The target is a YlbF family regulator from Bacillota, or possibly one domain of it. The site lay on its helices, where exposed hydrophobic side chains sat among charged ones.

Target sequence: MNAYDKGTELARALKESDEFKALGKARRELDTDAGARDMVKDFLRKQMEMQIEVMSGKADVKAKQDSLQKLGELLSLNARARDYISAYFRFQQVMQDIYKMIGDAVGEGMDPFAEK

Starting antibody Fv: VH: DVQLQESGPSLVKPSQTLSLTCSVTGDSISSDFWSWIRKFPGNRLEYMGYVFNLGLAVYNPSLKSRISITRDTSKNQYYLDLNSVTTEDTATYYCANDKGEYWGQGTLVTVSA VL: DIVLTQSPATLSVTPGNSVSLSCRASQSVLNDLHWYQQKSHESPRLLIKAASERFSGIPSRFSGSGSGTDFTLSINSVETEDFGMYFCQQYLNVPQTFGGGTKLEIK

Computed backbone of the complex, before any changes:
């Protein structure tokens, strides 16, 4: 059993998944509207920035939430942008589930203090 | 199959807070926009707002001062809180994904002294 | 708020005949309009999304057309199961709004 061969099989399965196909379709529709595409890029960047600041405990969380709120209101006005964001996060959930499955399977071996 | 189910009180007194729960099965709530819609007597539908990741919520401006929509991904639930209700808030409340593909069965909430 | 005006308020039809339901917006909503059916004691059911895209599982006798301010839901050869309320919804502007509905009833 070769882990690299199984990783290749997993990658192919992910590309053939309903979630990845939906993301591809939503991306093609988004690409027809450069304004919507820019809006999505800005939204995803701001969400990542806020997530990092929340994790670091920075005091200005309120201002970041207000900025994301305003962008969320603009995002509500663009169905292609919203469709892409939904498909993006659905596929990210699939990836997180896969990471969890792998982590659960090898977690004991990755912990140097695990009992033998 | 995705299913949504509203739960909460069917009777609320004026000036209190109306609190409803939407339980989602068959899908994770962390990857979609989830909304509340209500239907008044006389068949008038009103969009109330949605919630999304990291506490992002967008509300109908007519409700903004008294509405809160939140979520709990560990329970796969999202919530409606509507403060300071009056008899004009009597309606059937629905939860739905924001694209309108999946709807709960609806719950009638009566606001009465 | 964008007002959606649906007409007629009530439409009586004999099964087998075709009908058209109108939804007019107070300003352009591009093609960001959904159509829903709601039968008595049921939740709304998405029929048409984005003005003209039939949702999965919806019979082909339902079709949507229009853009901007004028939208039409067409039902070819109405069946007895089609009677009920029909709503349009715009999702271009916050707040998203619904029309007042058209009741489709048996003649």
């Amino acid at each position: 059993m070769n882990a690299y061969d199984k990783g290749t099989e997993l990658a192919r399965a992910l590309k053939e998944s309903d979630e990845f196909k939906a993301l591809g379709k939503a991306r093609r529709e988004l690409d027809t509207d450069a304004g919507a595409r820019d809006m999505v890029k800005d939204f995803l960047r701001k969400q990542m920035e806020m997530q990092i600041e929340v994790m670091s405990g920075k005091a200005d969380v309120k201002a970041k939430q207000d900025s994301l709120q305003k962008l969320g209101e603009l995002l509500s006005l663009n169905a292609r942008a919203r469709d892409y964001i939904s498909a993006y996060f659905r596929f990210q959930q699939v990836m997180q589930d896969i990471y969890k499955m792998i982590g659960d399977a090898v977690g004991e071996g990755m912990d140097p203090f695990a009992e033998k | 199959d995705v299913q949504l189910q509203e739960s909460g009180p069917s009777l609320v007194k004026p000036s209190q807070t109306l609190s409803l729960t939407c339980s989602v099965t068959g899908d994770s709530i962390s990857s979609d926009f989830w909304s509340w819609i209500r239907k008044f007597p006389g068949n008038r539908l009103e969009y109330m707002g949605y919630v999304f990741n990291l506490g992002l919520a967008v509300y109908n401006p007519s409700l903004k001062s008294r509405i809160s929509i939140t979520r709990d991904t560990s329970k796969n639930q999202y919530y409606l809180d509507l403060n300071s209700v009056t008899t004009e808030d009597t309606a059937t409340y629905y939860c739905a994904n924001d694209k309108g593909e999946y709807w709960g069965q609806g719950t009638l909430v009566t606001v009465s002294a | 708020d964008i007002v959606l005006t649906q007409s007629p308020a009530t439409l009586s039809v004999t099964p087998g005949n075709s009908v058209s339901l109108s939804c007019r917006a107070s300003q352009s909503v591009l093609n960001d309009l959904h159509w829903y059916q709601q039968k008595s004691h049921e939740s709304p059911r998405l029929l048409i999304k984005a003005a003209s895209e039939r949702f999965s599982g919806i019979p082909s006798r339902f079709s949507g057309s229009g853009s901007g301010t004028d939208f039409t839901l067409s039902i070819n050869s109405v069946e007895t199961e089609d009677f009920g309320m029909y709503f349009c919804q715009q999702y271009l502007n916050v707040p998203q709004t619904f029309g007042g509905g058209t009741k489709l009833e048996i003649k």

All structures and binding outcomes here were computed, not measured. Numbering runs sequentially along each chain; antibody residues are marked HC (heavy) or LC (light), and unmarked residues are the target's.

## Variant 1

Relative to the start, HC L54K with LC N93Q made a poorer predicted binder. HC L54 in CDR-H2 had packed against Q47, while LC N93 in CDR-L3 only grazed L77. The variant could not be placed reliably, leaving the cause unclear.

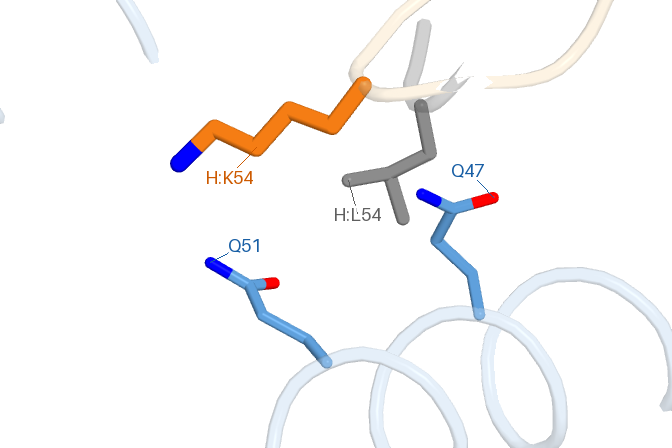
HC L54K beside Q47 and Q51, with the old side chain gray, the new one orange and target residues blue. Only one of the repeated predictions is pictured each time, with dashes for its possible hydrogen bonds; the description keeps to bonds found in a majority of the models.

## Variant 2

HC F33L with HC F52G was a probable impairment. HC F33 in CDR-H1 had rested on I85, and HC F52 in CDR-H2 on F43, I85 and F89. No convincing complex emerged, perhaps because both rings left this hydrophobic patch at once.

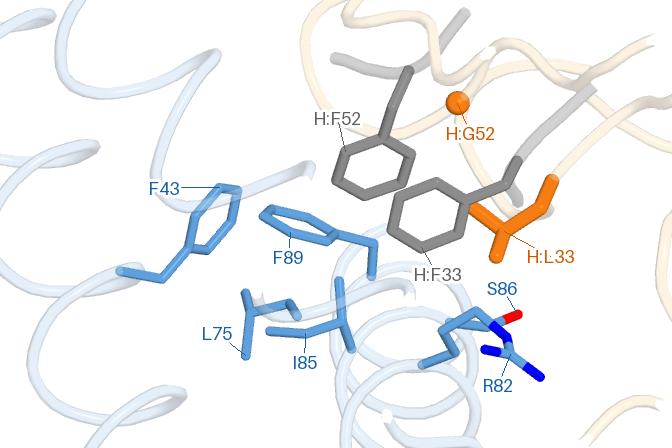
HC F33L and HC F52G near F43, I85 and F89.

## Variant 3

With HC Y50P and LC L92F, the predicted grip was looser. HC Y50 in CDR-H2 had hydrogen-bonded to S76 and the G72 backbone; LC L92 in CDR-L3 had brushed S76 and L77. Proline cannot supply those bonds and may have distorted the strand, but the pose was too uncertain to tell.

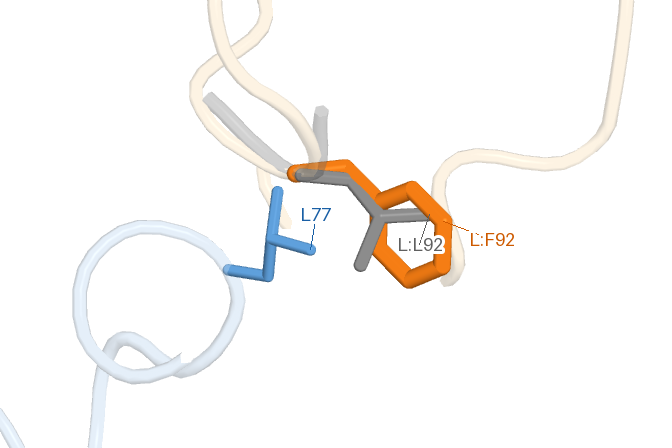
LC L92F near L77, with the variant laid onto the earlier design's pose.

## Variant 4

HC S31L with HC G55K made a far better predicted binder. In CDR-H1, serine had touched only R90; leucine packed on F89, R90 and Q93, with backbone hydrogen bonds to S86 and R90. In CDR-H2, glycine had made no lasting contact, whereas HC K55 gained a backbone hydrogen bond to Q69 as HC A57 lost one. Greater hydrophobic burial plausibly helped, though neither replacement was tested alone. Both were carried forward.

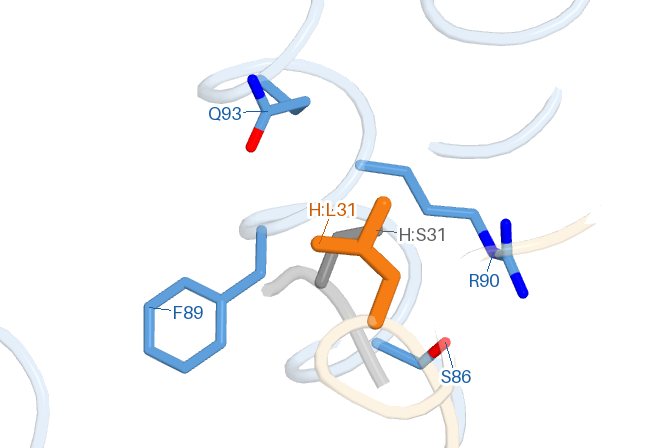
HC S31L among S86, F89, R90 and Q93.

## Variant 5

Against the new best design, HC D27P with LC L30A was a probable impairment. In CDR-H1, proline gave up the aspartate's salt bridge to R90, and HC L31 lost its hold on that arginine too. In CDR-L1, alanine dropped a faint contact with R80. The losses around R90 seemed the likelier cause.

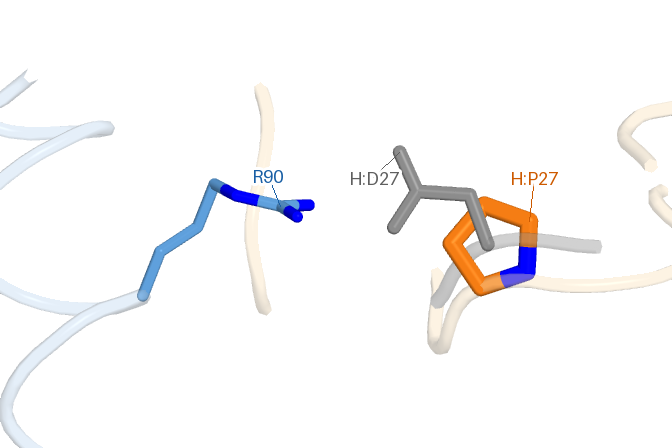
HC D27P beside R90.

## Variant 6

HC F52I with HC K99R loosened the predicted grip greatly. Isoleucine reached F43 but abandoned I85 and F89. In CDR-H3, lysine had lain against D83, whereas arginine approached the like-charged R90. Poorer packing, repulsion or both could have been responsible.

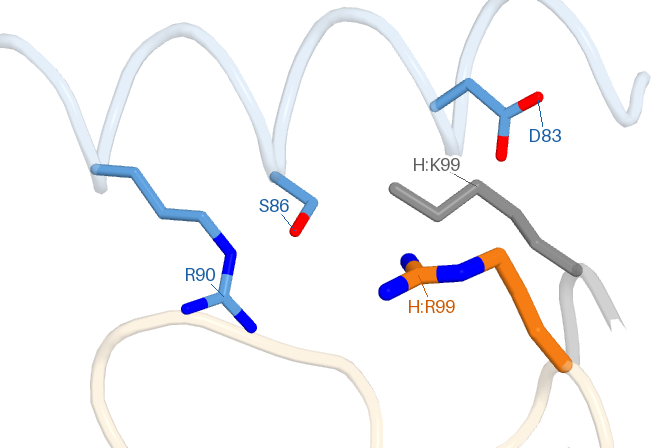
HC K99R near D83, S86 and R90.

## Variant 7

LC L92F with LC V94E made an equivalent predicted binder and was not kept. Both CDR-L3 positions lost contact with L77. The glutamate formed a salt bridge with R82, but HC Y50 let go of S76, so gains and losses may have cancelled.

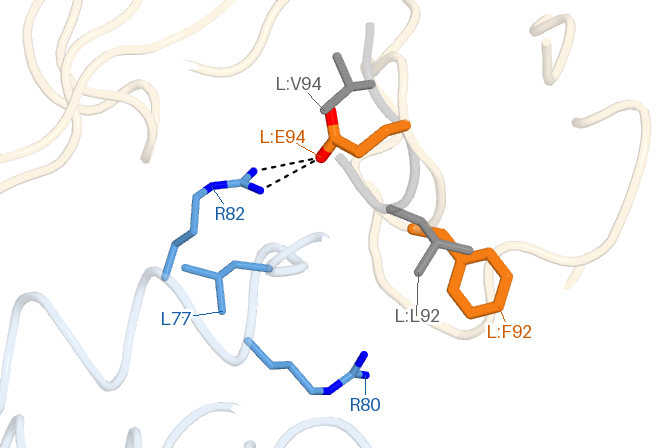
LC V94E and LC L92F near L77, R80 and R82.

## Variant 8

LC L30F with LC Q96L was a probable improvement, and both joined the best design so far. Before and after, these CDR-L1 and CDR-L3 positions only skimmed R80 and R82, respectively, which explained little. The benefit may have been indirect: LC Y91 now packed against and hydrogen-bonded to D83, although HC D98 also came close to that like charge.

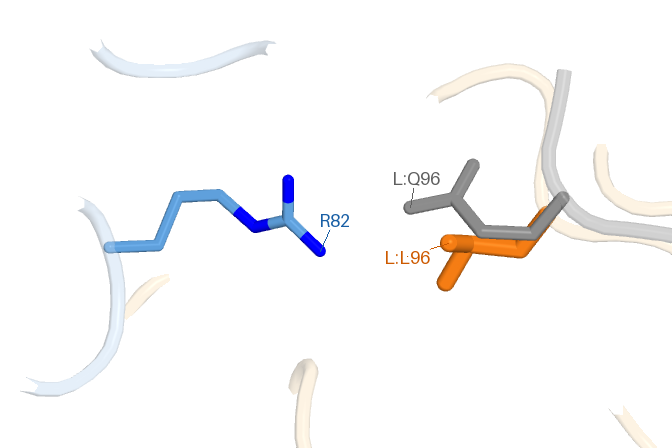
LC Q96L beside R82.

## Variant 9

With HC L31F and HC F52L, the modelled grip was far looser. HC F31 still covered F89, R90 and Q93 but lacked leucine's backbone hydrogen bonds, and HC L52 kept F89 while losing I85. Swapping the ring and the branched side chain apparently spoiled the fit.

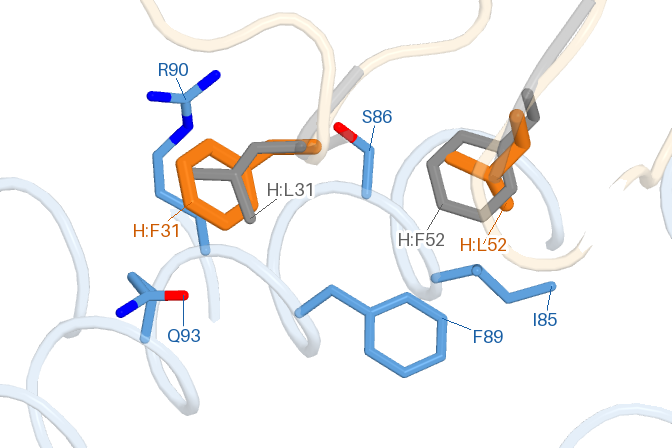
HC L31F and HC F52L along I85, S86, F89, R90 and Q93.

## Variant 10

Relative to the best design so far, HC F33L with HC D98W made a far poorer predicted binder. HC F33 had packed on R82, I85 and S86, and HC D98 in CDR-H3 had formed a salt bridge with R82. No reliable pose remained; trimming one neighbour of R82 while greatly enlarging another may have disrupted its seat.

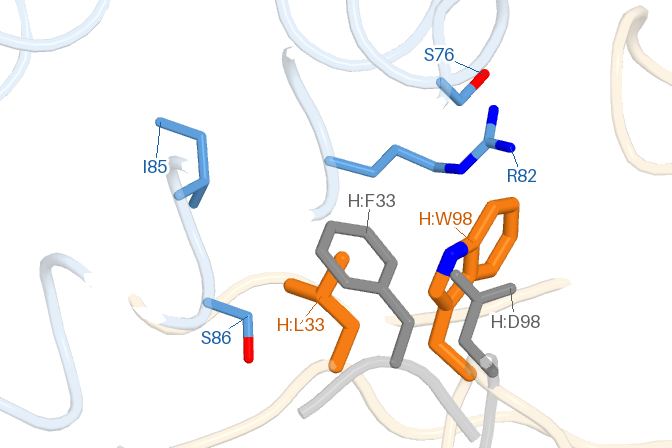
HC F33L and HC D98W around S76, R82, I85 and S86.

## Variant 11

HC L31I with HC D98N was probably a wash, and neither was retained. Isoleucine preserved leucine's packing without its backbone hydrogen bonds, while HC D32 picked up S86 and R90. Asparagine hardly reached R82, but losing the salt bridge may have been offset by relieving repulsion from D83.

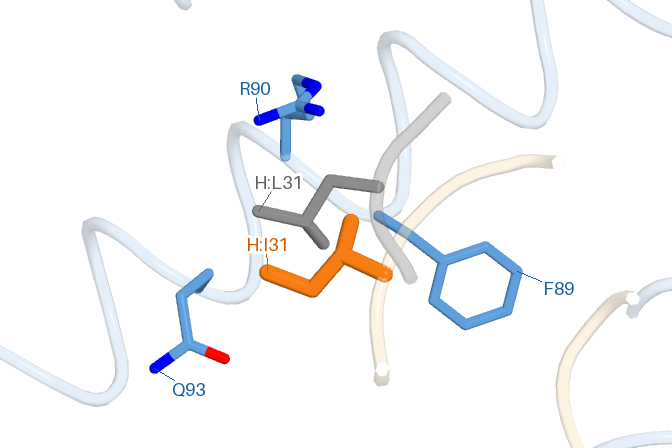
HC L31I against F89, R90 and Q93.

## Variant 12

HC D27Q with LC E53Y loosened the predicted grip. Two salt bridges disappeared: HC Q27 merely brushed R90, and LC Y53 in CDR-L2 no longer engaged K25. Neutral side chains seemed poor substitutes opposite these basic residues, though their separate costs were unresolved.

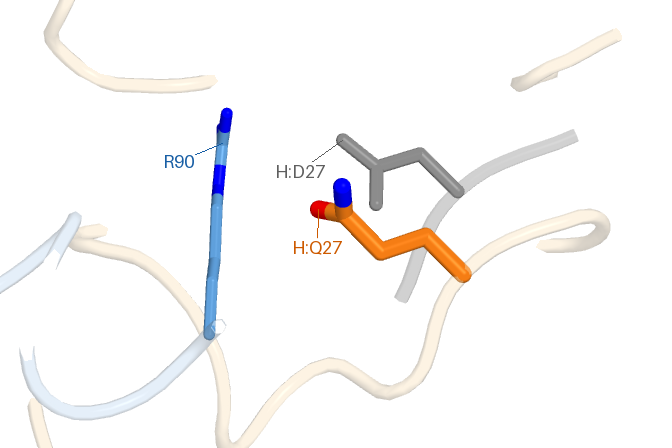
HC D27Q beside R90.

## Variant 13

HC F52G with LC F30M made an equivalent predicted binder and was set aside. Methionine grazed R80 as phenylalanine had, while glycine lost I85 and F89. The antibody shifted, bringing HC N53 onto F89 and letting HC Y50 hydrogen-bond to R82. That rearrangement may have compensated for the missing ring.

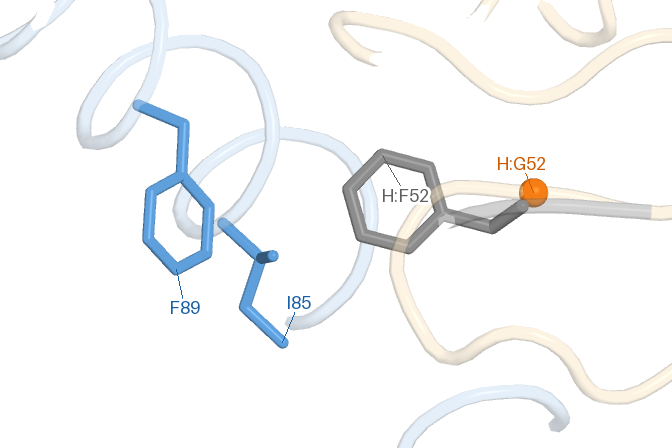
HC F52G opposite I85 and F89.

## Variant 14

HC D27G with LC Y91V was a probable impairment, and a large one. Glycine forfeited the R90 salt bridge. In CDR-L3, valine gained a backbone hydrogen bond to R82 but lost tyrosine's contacts with A79 and D83, and LC L92 lost its backbone bond to A79. Weakening both chains' footholds probably accounted for the drop.

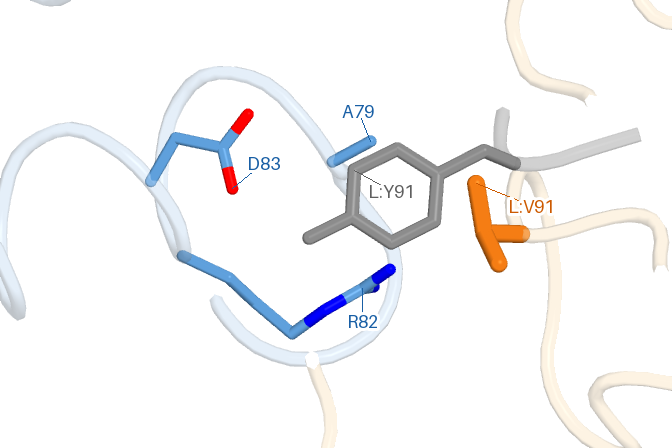
LC Y91V near A79, R82 and D83.

## Variant 15

With HC Y50F and HC D98T, the predicted grip was no tighter or looser, so the best design stood. Phenylalanine kept the packing on S76 and R82 without the hydrogen bond to S76, suggesting that the hydroxyl was dispensable. Threonine scarcely met R82, again shedding both a salt bridge and a repulsion.

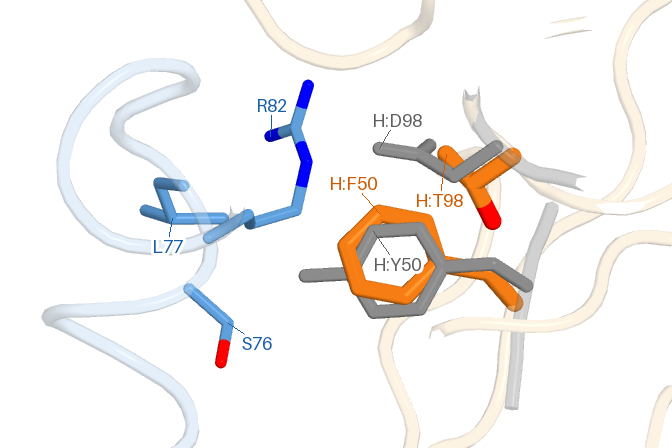
HC Y50F and HC D98T near S76, L77 and R82.

## Variant 16

HC D98N with HC K99R made a better predicted binder, and both were kept. Asparagine packed on R82 and hydrogen-bonded to it, with no charge to oppose D83. Arginine turned lysine's faint contact with D83 into a salt bridge, despite lying near R90. Neither replacement had brought a gain with its earlier partner, so they may have worked together.

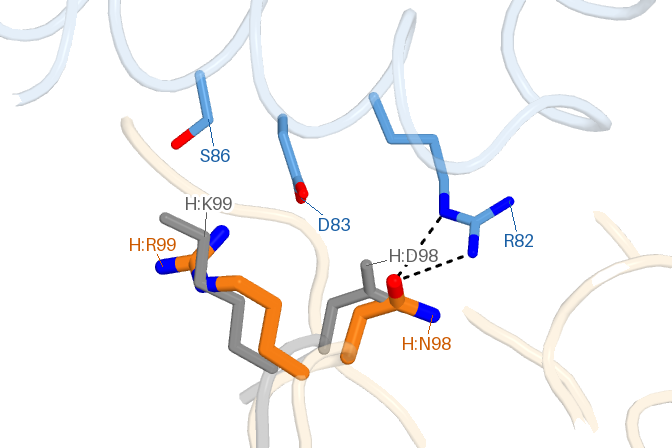
HC D98N and HC K99R beside R82, D83 and S86.

## The best design

Variant 16 was the best overall, with a confidently modelled interface and far better predicted binding than the start. It carried HC S31L, G55K, D98N and K99R, plus LC L30F and Q96L.

Final sequence: VH: DVQLQESGPSLVKPSQTLSLTCSVTGDSISLDFWSWIRKFPGNRLEYMGYVFNLKLAVYNPSLKSRISITRDTSKNQYYLDLNSVTTEDTATYYCANNRGEYWGQGTLVTVSA VL: DIVLTQSPATLSVTPGNSVSLSCRASQSVFNDLHWYQQKSHESPRLLIKAASERFSGIPSRFSGSGSGTDFTLSINSVETEDFGMYFCQQYLNVPLTFGGGTKLEIK

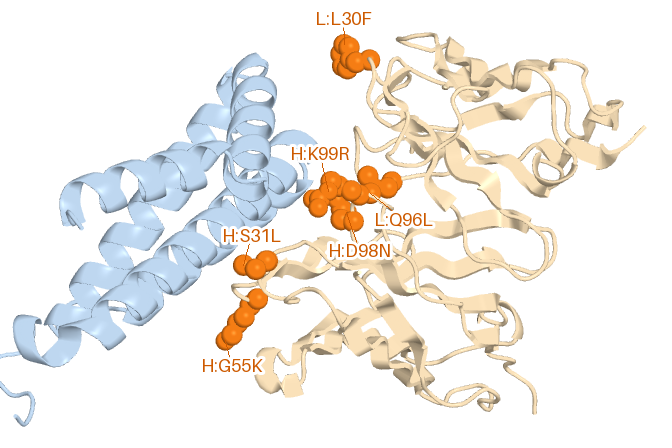
The final complex, with the target pale blue, the antibody pale orange and side chains that differ from the start as orange spheres.

## What the target wants

Although replacements always came in pairs, the predictions favored several features. Around R90, they favored an acid at HC 27, since every variant lacking it fared worse, and leucine or isoleucine at HC 31, reaching F89 and Q93. They favored phenylalanine at HC 52 over I85 and F89, though glycine was tolerated once, with a shifted pose.

Near S76 and R82, the favored side chains were aromatic at HC 33 and HC 50, with tyrosine at LC 91 against A79. The adjacent charges of R82 and D83 were best met by neutral, polar HC N98 and basic HC R99. HC K55, LC F30 and LC L96 accompanied predicted gains, but their individual worth remained uncertain.

The predictions argued against removing the acids facing R90 and K25, shrinking HC F33 or LC Y91, and placing proline at HC 50, lysine at HC 54 or tryptophan at HC 98.